A helical minibinder against a Planctomycetota nucleotide pyrophosphohydrolase

The surface this binder covers is mostly helical, with a loop at its edge. Its middle is greasy, rich in methionine with phenylalanine, tryptophan and valine close by, while acidic side chains and an arginine supply charge around it. It belongs to a nucleotide pyrophosphohydrolase from Planctomycetota, and the binder is an 89-residue helical minibinder. The structures and binding effects described here are all computed, so none of them should be read as a laboratory result.

Target sequence: MVGWAGQGRFSPTRERSEAVTEQPSSNVSTPAPRPPKITLAEFQELIRTMYLPKDVARGVDGTFMWFMEEVGELAGALRHGTREQQAEEFADVLAWLTTMANVVGVDLSEAVSRKYGSGCPGCGRFSCICPDAGKP
Starting binder sequence: NRQAYFEQFLDVLASNSPYMAKIIAMYRGEAPAGVSLHSMFANMSPEEMEEFLEMMEKYKDFFRQFREAYERGDEAAMERVIEELRAQQ

This is the structural model for those sequences.
């Protein structure tokens, strides 16, 4: 139990898993919500259900302006925000991107699968070997 | 009409920043072949990326103000945002 060997020690390594495993106390009064995994298709339907009438009324130009505003918020979070603020802005940017897809009638899961589902669009590999300037 | 103000807003943004010019050209379907956000970012140094992020953060307020005016059809407000943006040159 004083268990470390002084020399040639191959220290057990997993101290950092502890730091990562400080799970939110999932058992306060309701199990802390680990956010459910959500697929791209599920998220797109969620956004459609919540907002589609507003999104259609706003149109593509209005949605583009909202998207650009939100990209600016993400830029601020990247420059001087916390990781939590960054995560929130990434979610908001994705939500506006998804709104645009709903307005124009694009199925995001299908589009992503078609373009990236078999590897890099340029070279076909899952670890891309395209030149930096020519990457698609 | 408000669409004409929207196009003018985009024109002034494009004149203020080469990064915005590329983004707006892509939005309008006018970007040359091979020009994309991917190719633009792939060639940025860390210093250029910081400039890009600073620019995007700066312009969020212009996008918000113009969008709010656009949504309510307030042409005088749209024109004021465009004039303020021109003054950034």
């Amino acid at each position: 139990m004083v268990g470390w060997a002084g020399q040639g020690r191959f220290s057990p390594t997993r101290e950092r898993s502890e730091a990562v495993t400080e799970q939110p106390s999932s058992n306060v009064s309701t199990p802390a919500p680990r956010p459910p995994k959500i697929t791209l298709a599920e998220f797109q339907e969620l956004i459609r259900t919540m907002y589609l009438p507003k999104d259609v009324a706003r149109g593509v130009d209005g949605t583009f302006m909202w998207f650009m505003e939100e990209v600016g918020e993400l830029a601020g979070a990247l420059r001087h925000g916390t990781r939590e603020q960054q995560a929130e802005e990434f979610a908001d940017v994705l939500a506006w991107l998804t709104t645009m897809a709903n307005v124009v009638g694009v199925d995001l899961s299908e589009a992503v699968s078609r373009k990236y589902g078999s590897g890099c669009p340029g070279c076909g590999r899952f670890s891309c070997i395209c030149p930096d300037a020519g990457k698609p | 009409n408000r669409q004409a103000y929207f196009e003018q807003f985009l024109d002034v943004l494009a004149s203020n920043s080469p990064y915005m010019a590329k983004i707006i050209a892509m939005y309008r379907g006018e970007a040359p072949a091979g020009v994309s956000l991917h190719s633009m970012f792939a060639n940025m140094s860390p210093e250029e990326m910081e400039e890009f992020l600073e620019m995007m953060e700066k312009y969020k307020d212009f996008f918000r103000q113009f969008r709010e005016a656009y949504e309510r059809g307030d042409e005088a407000a749209m024109e004021r945002v465009i004039e303020e943006l021109r003054a950034q040159q």

In the starting model, the binder's helix 4 supplies most of the contacts. Its Phe63 and Phe66 rest on the target's Met65, its Glu50 and Glu57 pair with the target's Arg79, and its Arg67 pairs with the target's Glu69. Helices 1 and 2 add Phe6 and Tyr27 near the target's Asp61, and His38 on helix 3 reaches the target's Pro136. This is the first working design.

Problem: F6I and Y27I are made together. Phe6, on helix 1, lies against the target's Asp61 and Met65. Tyr27, on helix 2, rests on Val60 and Phe64 and hydrogen-bonds to Asp61. Keep or toss, binding-wise?
Solution: Toss; predicted binding worsens greatly, and the working design stands. The variant's pose is too uncertain to show new contacts. A likely reason is that isoleucine has no aromatic ring and, at 27, no hydroxyl for a hydrogen bond.

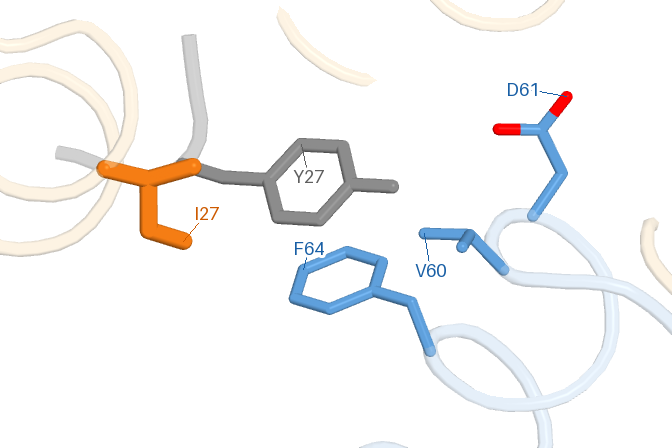
Y27I near the target's Val60, Asp61 and Phe64, with the old side chain in gray, the new one in orange and the target's residues in blue. Throughout, dashed lines are the polar contacts of just the one model drawn; the description keeps to bonds found in a majority of the models.

Problem: I'm planning to introduce E50N and R64T, both on helix 4. Glu50 forms a salt bridge with the target's Arg79, and Arg64 lies along the target's Glu69. What happens to binding?
Solution: It stays about put, by prediction, and the working design is unchanged. Asn50 only grazes Arg79, while Thr64 keeps touching Glu69 and adds a hydrogen bond to it. The binder's Arg67 also leans further onto Glu69. Perhaps these gains offset the lost salt bridge.

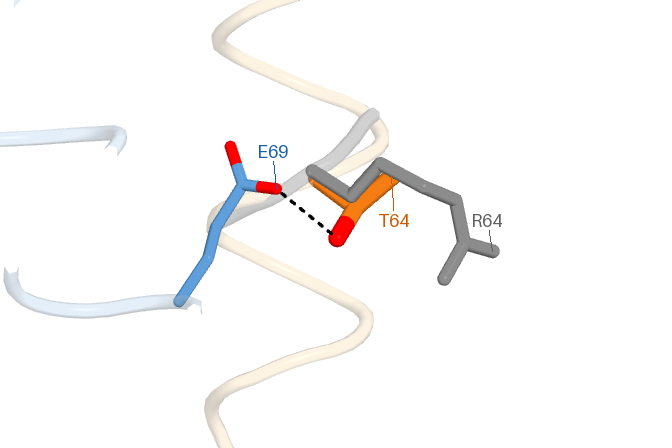
R64T beside the target's Glu69.

Problem: The next variant joins Y27M with E71V. Tyr27 touches the target's Val60 and Phe64 and hydrogen-bonds to Asp61; Glu71, on helix 4, hydrogen-bonds to the target's Trp66. Would this hurt the binder's grip on the target?
Solution: Yes, the model expects weaker binding, so the working design stays. No trustworthy new contacts can be read. Neither methionine nor valine can replace the side-chain hydrogen bonds, which probably contributes.

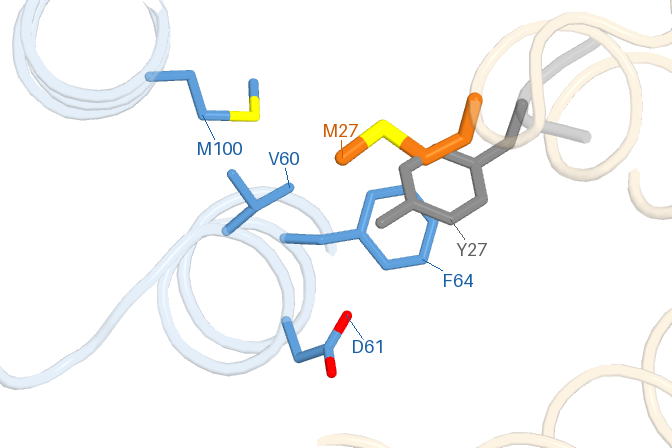
Y27M with the target's Val60, Asp61, Phe64 and Met100.

Problem: E50R and E57A fall on the same helix. Both glutamates form salt bridges with the target's Arg79, and Glu57 also touches Gly76 and hydrogen-bonds to His80. In which direction does the pair push binding?
Solution: Downward, according to the prediction, and the working design is kept. The new side chains are not placed reliably. Arginine at 50 would set positive charge against positive charge, and alanine at 57 carries no charge at all, so the likely cost is electrostatic.

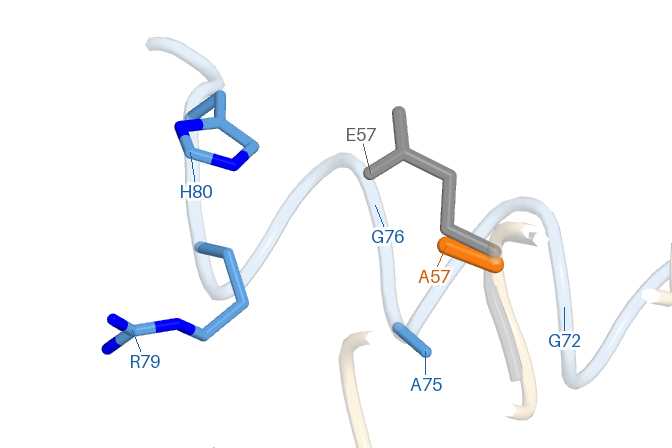
E57A with the target's Gly72, Ala75, Gly76, Arg79 and His80.

Problem: Characterise the effect of E50R plus R67L on binding to the target. Glu50 pairs with the target's Arg79. Arg67 rests on the target's Met65 and Trp66 and forms a salt bridge with Glu69.
Solution: Unfavourable: predicted binding suffers, and the working design remains. The variant's contacts cannot be read with confidence. Arg50 would probably repel Arg79, and leucine cannot pair with Glu69, though the two effects are not separated.

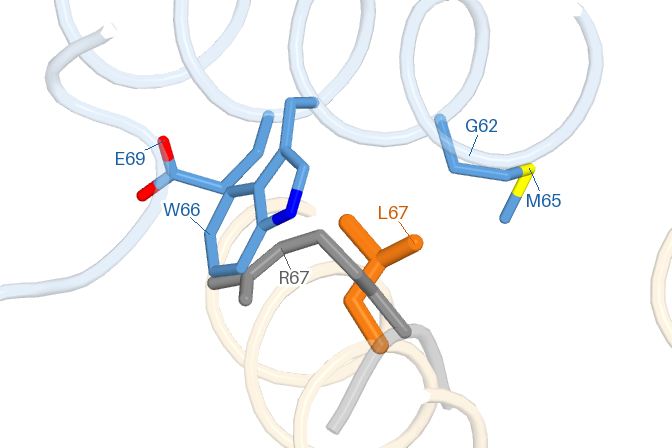
R67L with the target's Gly62, Met65, Trp66 and Glu69.

Problem: F6R, E54T and E71F come as a set. Phe6 covers the target's Asp61 and Met65, Glu54 lies against Arg79, and Glu71 hydrogen-bonds to Trp66. Should this variant be kept or tossed?
Solution: Toss it; the predicted loss of binding is large. The working design carries on. The model settles on no clear arrangement for the new residues. One plausible cost is a charged arginine replacing a greasy ring beside Met65, but the set does not isolate it.

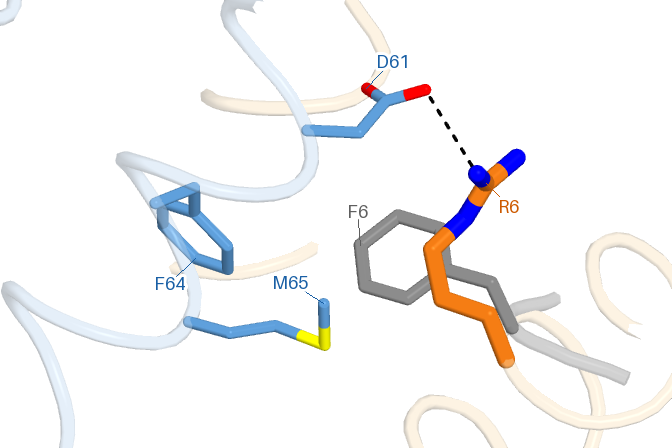
F6R with the target's Asp61, Phe64 and Met65.

Problem: I'm planning to introduce Q3E, K60L and F63V. Gln3, on helix 1, hydrogen-bonds to the target's Asp61. On helix 4, Lys60 touches Gly72 and Glu73, and Phe63 covers Met65, Met68 and Glu69. What happens to binding?
Solution: It is predicted to decrease, leaving the working design in place. The new contacts are unclear. Valine is smaller than phenylalanine and has no ring, so it probably covers the methionines less well; the other two mutations may also contribute.

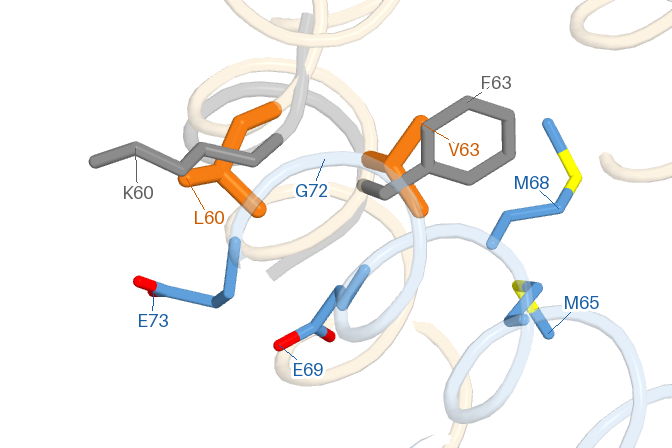
K60L and F63V with the target's Met65, Met68, Glu69, Gly72 and Glu73.

Problem: This variant carries H38D, M56Y and E57V. His38 touches the target's Pro136 and hydrogen-bonds to its backbone. Met56 sits on Met68 and Val71, while Glu57 meets Gly76, pairs with Arg79 and hydrogen-bonds to His80. Would the binder's grip suffer?
Solution: Yes, weaker binding is predicted, and the working design is retained. The replacement contacts are not resolved. Valine at 57 cannot form the salt bridge to Arg79, a likely part of the loss.

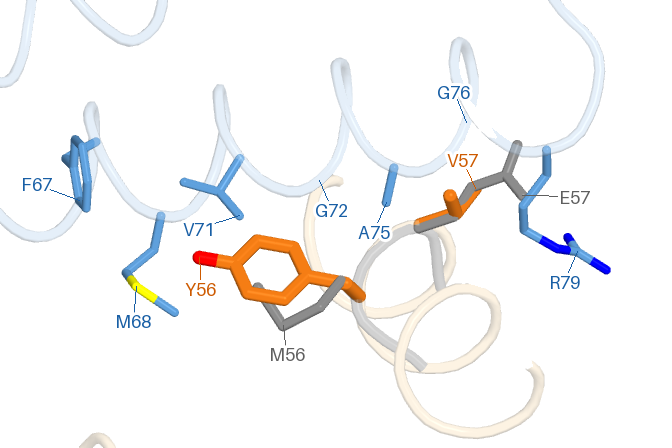
E57V and M56Y, with the variant laid onto the earlier design's pose, near the target's Phe67, Met68, Val71, Gly72, Ala75, Gly76 and Arg79.

Problem: In which direction do Q3P, E57F and E71S push binding? Gln3 hydrogen-bonds to the target's Asp61 and Glu71 to its Trp66. Glu57 touches Gly76, pairs with Arg79 and hydrogen-bonds to His80.
Solution: Downward, the model suggests, so the working design does not change. The variant's interface is too uncertain to describe. Phenylalanine is large but uncharged, so it cannot replace Glu57's pairing with Arg79, which may explain part of the drop.

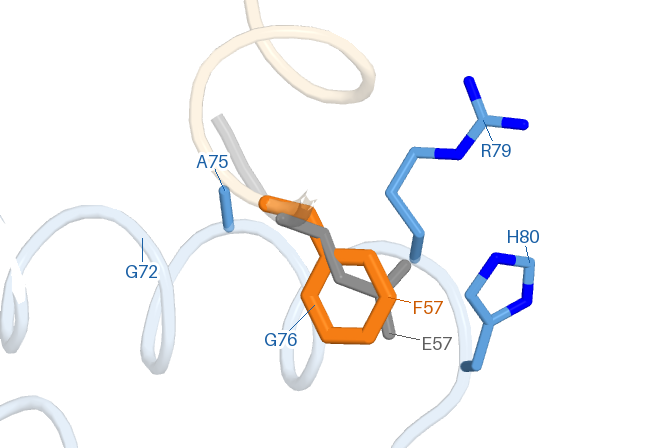
E57F with the target's Gly72, Ala75, Gly76, Arg79 and His80.

Problem: Characterise the effect of F6Y with F63W on binding. Phe6 lies against the target's Asp61 and Met65; Phe63 covers Met65, Met68 and Glu69.
Solution: Roughly neutral: predicted binding is almost unaltered, and the working design stays. Tyr6 keeps both of Phe6's contacts, and Trp63 keeps the old ones while adding Phe64. Elsewhere, the binder's Tyr27 loses Val60 and its Met56 loses Met68. Those losses may cancel the tryptophan's extra reach.

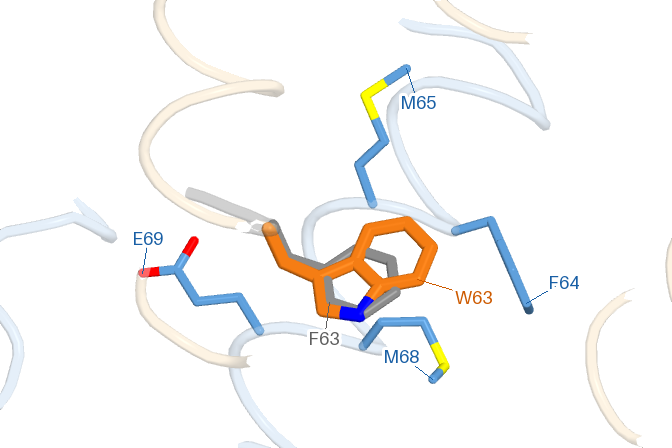
F63W with the target's Phe64, Met65, Met68 and Glu69.

Problem: M20Q, E54M and F63W are made together. Met20, on helix 2, touches the target's Met68. Glu54 lies against Arg79, and Phe63 covers Met65, Met68 and Glu69. Keep or toss?
Solution: Keep; binding is predicted to improve greatly, and this variant becomes the working design. Gln20 only skims Met68, Met54 still rests on Arg79, and Trp63 adds Phe64 to the old contacts. The larger aromatic surface of tryptophan may help, but the same mutation came with no gain beside F6Y, so it cannot take the credit alone.

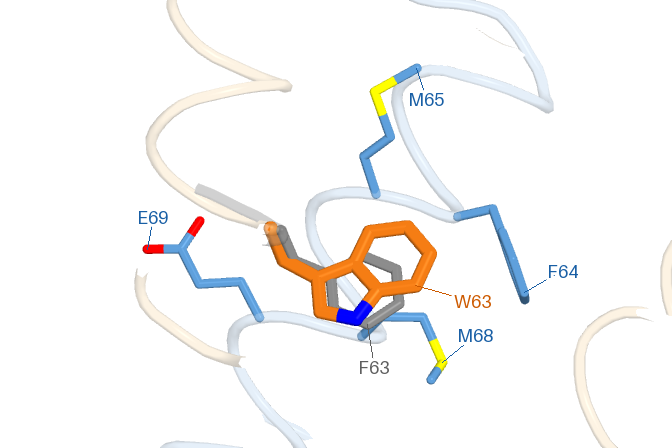
F63W with the target's Phe64, Met65, Met68 and Glu69, in the variant that also carries M20Q and E54M.

Problem: I'm planning to introduce V35L and M44L into the new working design. Both residues sit in loops, and neither makes a lasting contact with the target. What happens to binding?
Solution: A plain increase is predicted, and both mutations are carried forward. The leucines make no steady contact with the target either, so the interface does not explain the gain.

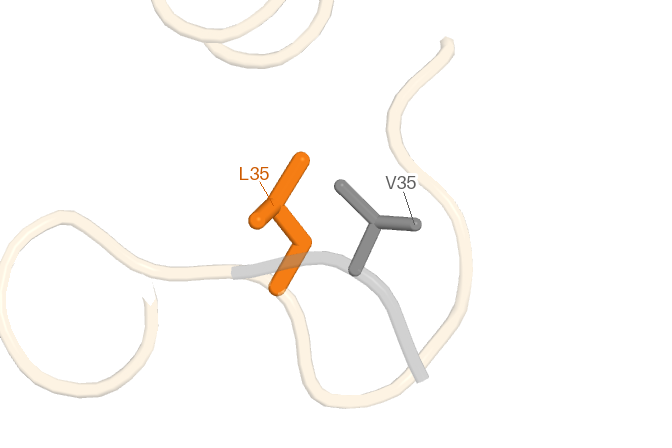
V35L, with no target residue close enough to be drawn.

Problem: L53F, R64M and E71K are all on helix 4. Leu53 rests on the target's Ala75, Leu78 and Arg79, Arg64 lies along Glu69, and Glu71 hydrogen-bonds to Trp66. Would this variant loosen the binder's hold?
Solution: Yes, and by a large margin in the prediction; the working design is kept. Phe53 and Met64 touch the same target residues as before, but Lys71 has no steady partner. The lost hydrogen bond to Trp66 is the visible change, though it may not be the whole cause.

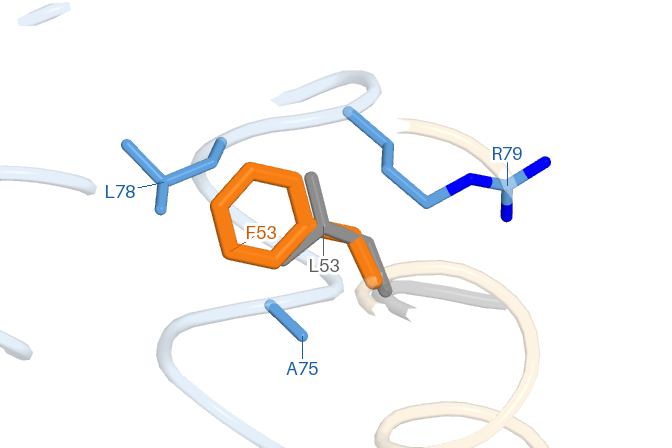
L53F with the target's Ala75, Leu78 and Arg79.

Problem: In which direction do I23V, M56Q and R67N push binding? Ile23, on helix 2, touches the target's Met68. Met56 rests on Val71 in the working design, and Arg67 covers Met65 and Trp66 while pairing with Glu69.
Solution: Sharply downward, by prediction, and the working design stands. No dependable contacts emerge for the new residues. Asparagine is shorter than arginine and uncharged, so the loss of the pairing with Glu69 probably matters.

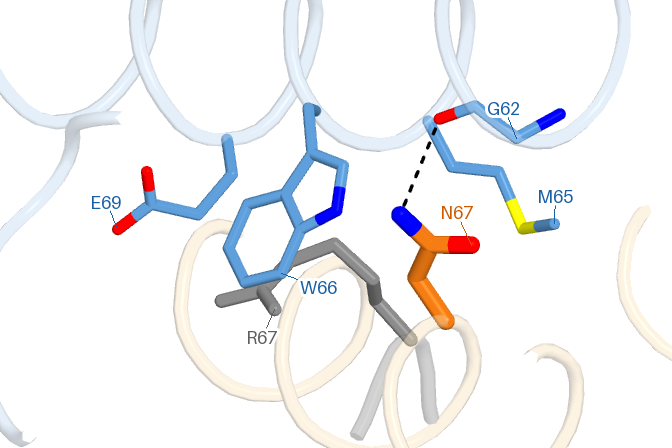
R67N with the target's Gly62, Met65, Trp66 and Glu69.

Problem: Characterise the effect of F6R with E57M. Phe6 lies on the target's Asp61 and Met65. Glu57 touches Gly76 and His80, hydrogen-bonds to His80 and forms a salt bridge with Arg79.
Solution: Strongly unfavourable: predicted binding suffers badly, and the working design is unchanged. The pose is too unsure to give new contacts. Methionine has length but no charge for Arg79, and Arg6 gives up an aromatic ring; either could be costly.

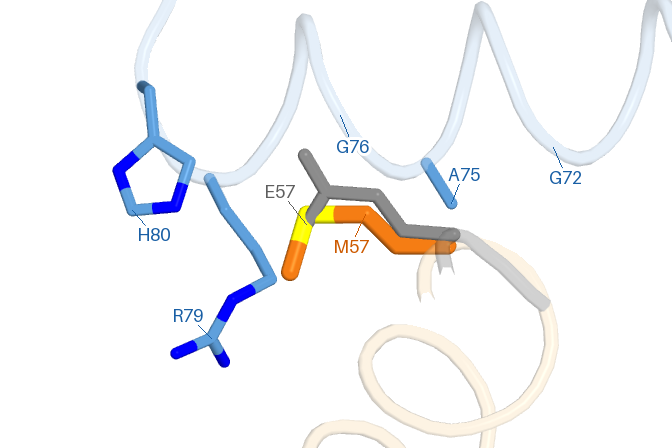
E57M with the target's Gly72, Ala75, Gly76, Arg79 and His80.

Problem: E7N and N43S go in together. Glu7, on helix 1, has no steady contact with the target, and Asn43, on helix 3, only brushes Asp132 and Ala133. Keep or toss, binding-wise?
Solution: Keep; predicted binding improves plainly, and this becomes the working design. Neither new residue holds a steady contact. Elsewhere, the binder's Tyr27 gains a hydrogen bond to the backbone of Asp61 and its Met56 touches Met68. These may help, but the contacts don't show how the mutations would cause them.

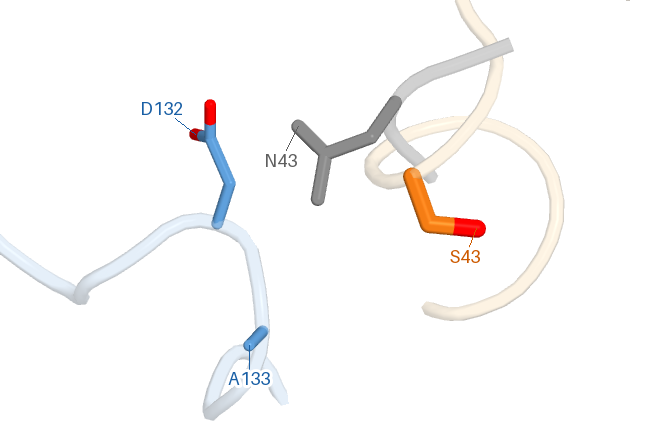
N43S with the target's Asp132 and Ala133.

Problem: I'm planning to introduce M56Q and K60A. Met56 rests on the target's Met68 and Val71; Lys60 covers Gly72 and Glu73 and forms a salt bridge with Glu73. What happens to binding?
Solution: A large decrease is predicted, and the working design stays. Gln56 merely skims its neighbours, and Ala60 reaches only Gly72. The binder's Glu57 gains Ala75, but Ile23 loses Phe64 and Tyr27 loses its hydrogen bond to the Asp61 backbone. Trading a greasy side chain for a polar one and removing a charge pair are both likely costs.

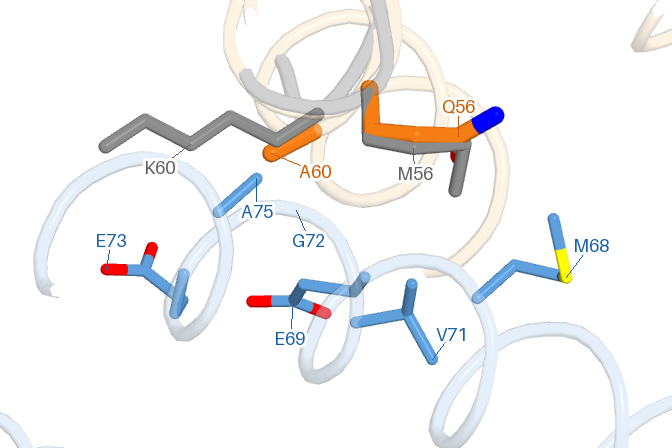
M56Q and K60A with the target's Met68, Glu69, Val71, Gly72, Glu73 and Ala75.

Problem: Would F41L, K60A and F66Q hurt the binder's grip? Phe41, on helix 3, has no steady contact. Lys60 touches the target's Gly72 and Glu73 and pairs with Glu73, and Phe66 rests on Met65.
Solution: Yes, severely, the model predicts, and the working design is retained. Leu41 still has no steady contact, Ala60 keeps only Gly72, and Gln66 hardly meets Met65. The binder's Tyr70 gains Gly62, but Ile23 loses Phe64, Met56 loses Met68, and Tyr27 loses its hydrogen bond to the Asp61 backbone. A polar side chain facing Met65 and a missing charge partner for Glu73 probably both count.

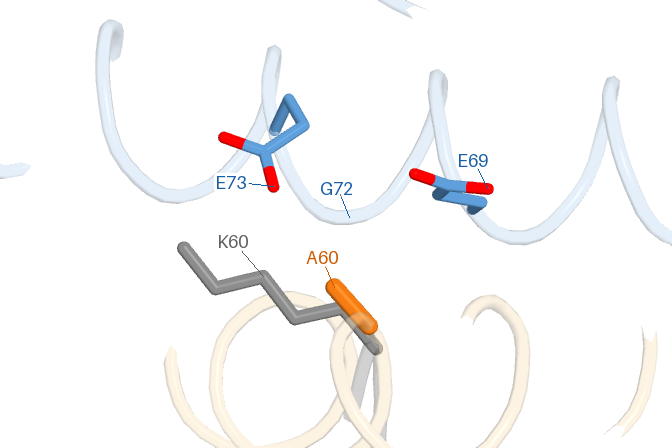
K60A with the target's Glu69, Gly72 and Glu73.

Problem: In which direction do E57Y and R67Y push binding? Glu57 touches the target's Gly76 and His80, hydrogen-bonds to His80 and pairs with Arg79. Arg67 covers Met65 and Trp66 and pairs with Glu69.
Solution: Far downward in the prediction, so the working design holds. The new tyrosines have no reliable placement. Tyrosine offers a ring but not the charge of either original residue, so two salt bridges are probably lost together.

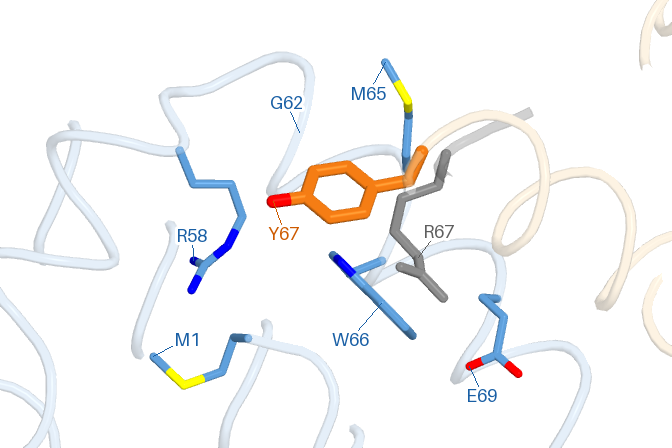
R67Y with the target's Met1, Arg58, Gly62, Met65, Trp66 and Glu69.

The best design overall is therefore the variant that added E7N and N43S, which also carries M20Q, V35L, M44L, E54M and F63W. It is predicted to bind far better than the starting binder.

Final binder sequence: NRQAYFNQFLDVLASNSPYQAKIIAMYRGEAPAGLSLHSMFASLSPEEMEEFLMMMEKYKDFWRQFREAYERGDEAAMERVIEELRAQQ

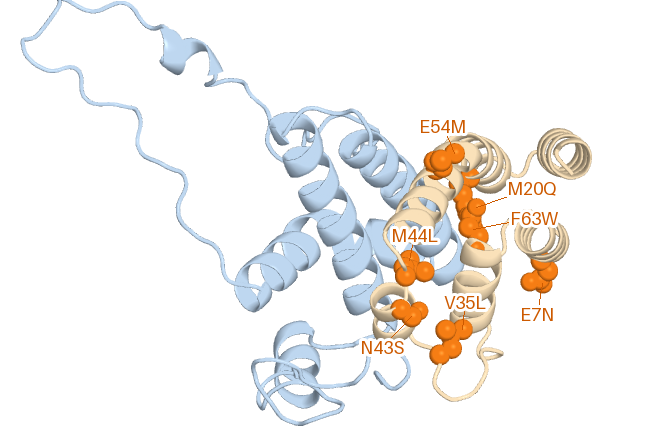
The whole final complex, with the target in pale blue, the binder in pale orange and the side chains that differ from the start as orange spheres.

What does this target want from a binder? The predictions favor greasy side chains over its methionine-rich centre: an aromatic at binder positions 6, 27, 63 and 66, and methionine at 56. Tyrosine seems tolerable at 6, and tryptophan at 63 adds contact with the target's Phe64. Around that centre they favor matched charge: glutamate at 57 for Arg79, lysine at 60 for Glu73, and arginine at 67 for Glu69. Glutamate at 71, which hydrogen-bonds to Trp66, also looks worth keeping. Position 50 is more forgiving, since asparagine appears alongside a neutral result, but arginine there faces Arg79 and is best avoided. Position 54 accepts methionine. Also best avoided are arginine at 6, glutamine at 56 or 66, and uncharged replacements at 57 or 67. The gains that came with changes at 7, 35, 43 and 44 show that residues with little or no target contact can matter too, for reasons the contacts leave open. Every variant here combines mutations, so these preferences are patterns across sets rather than proven effects of single residues.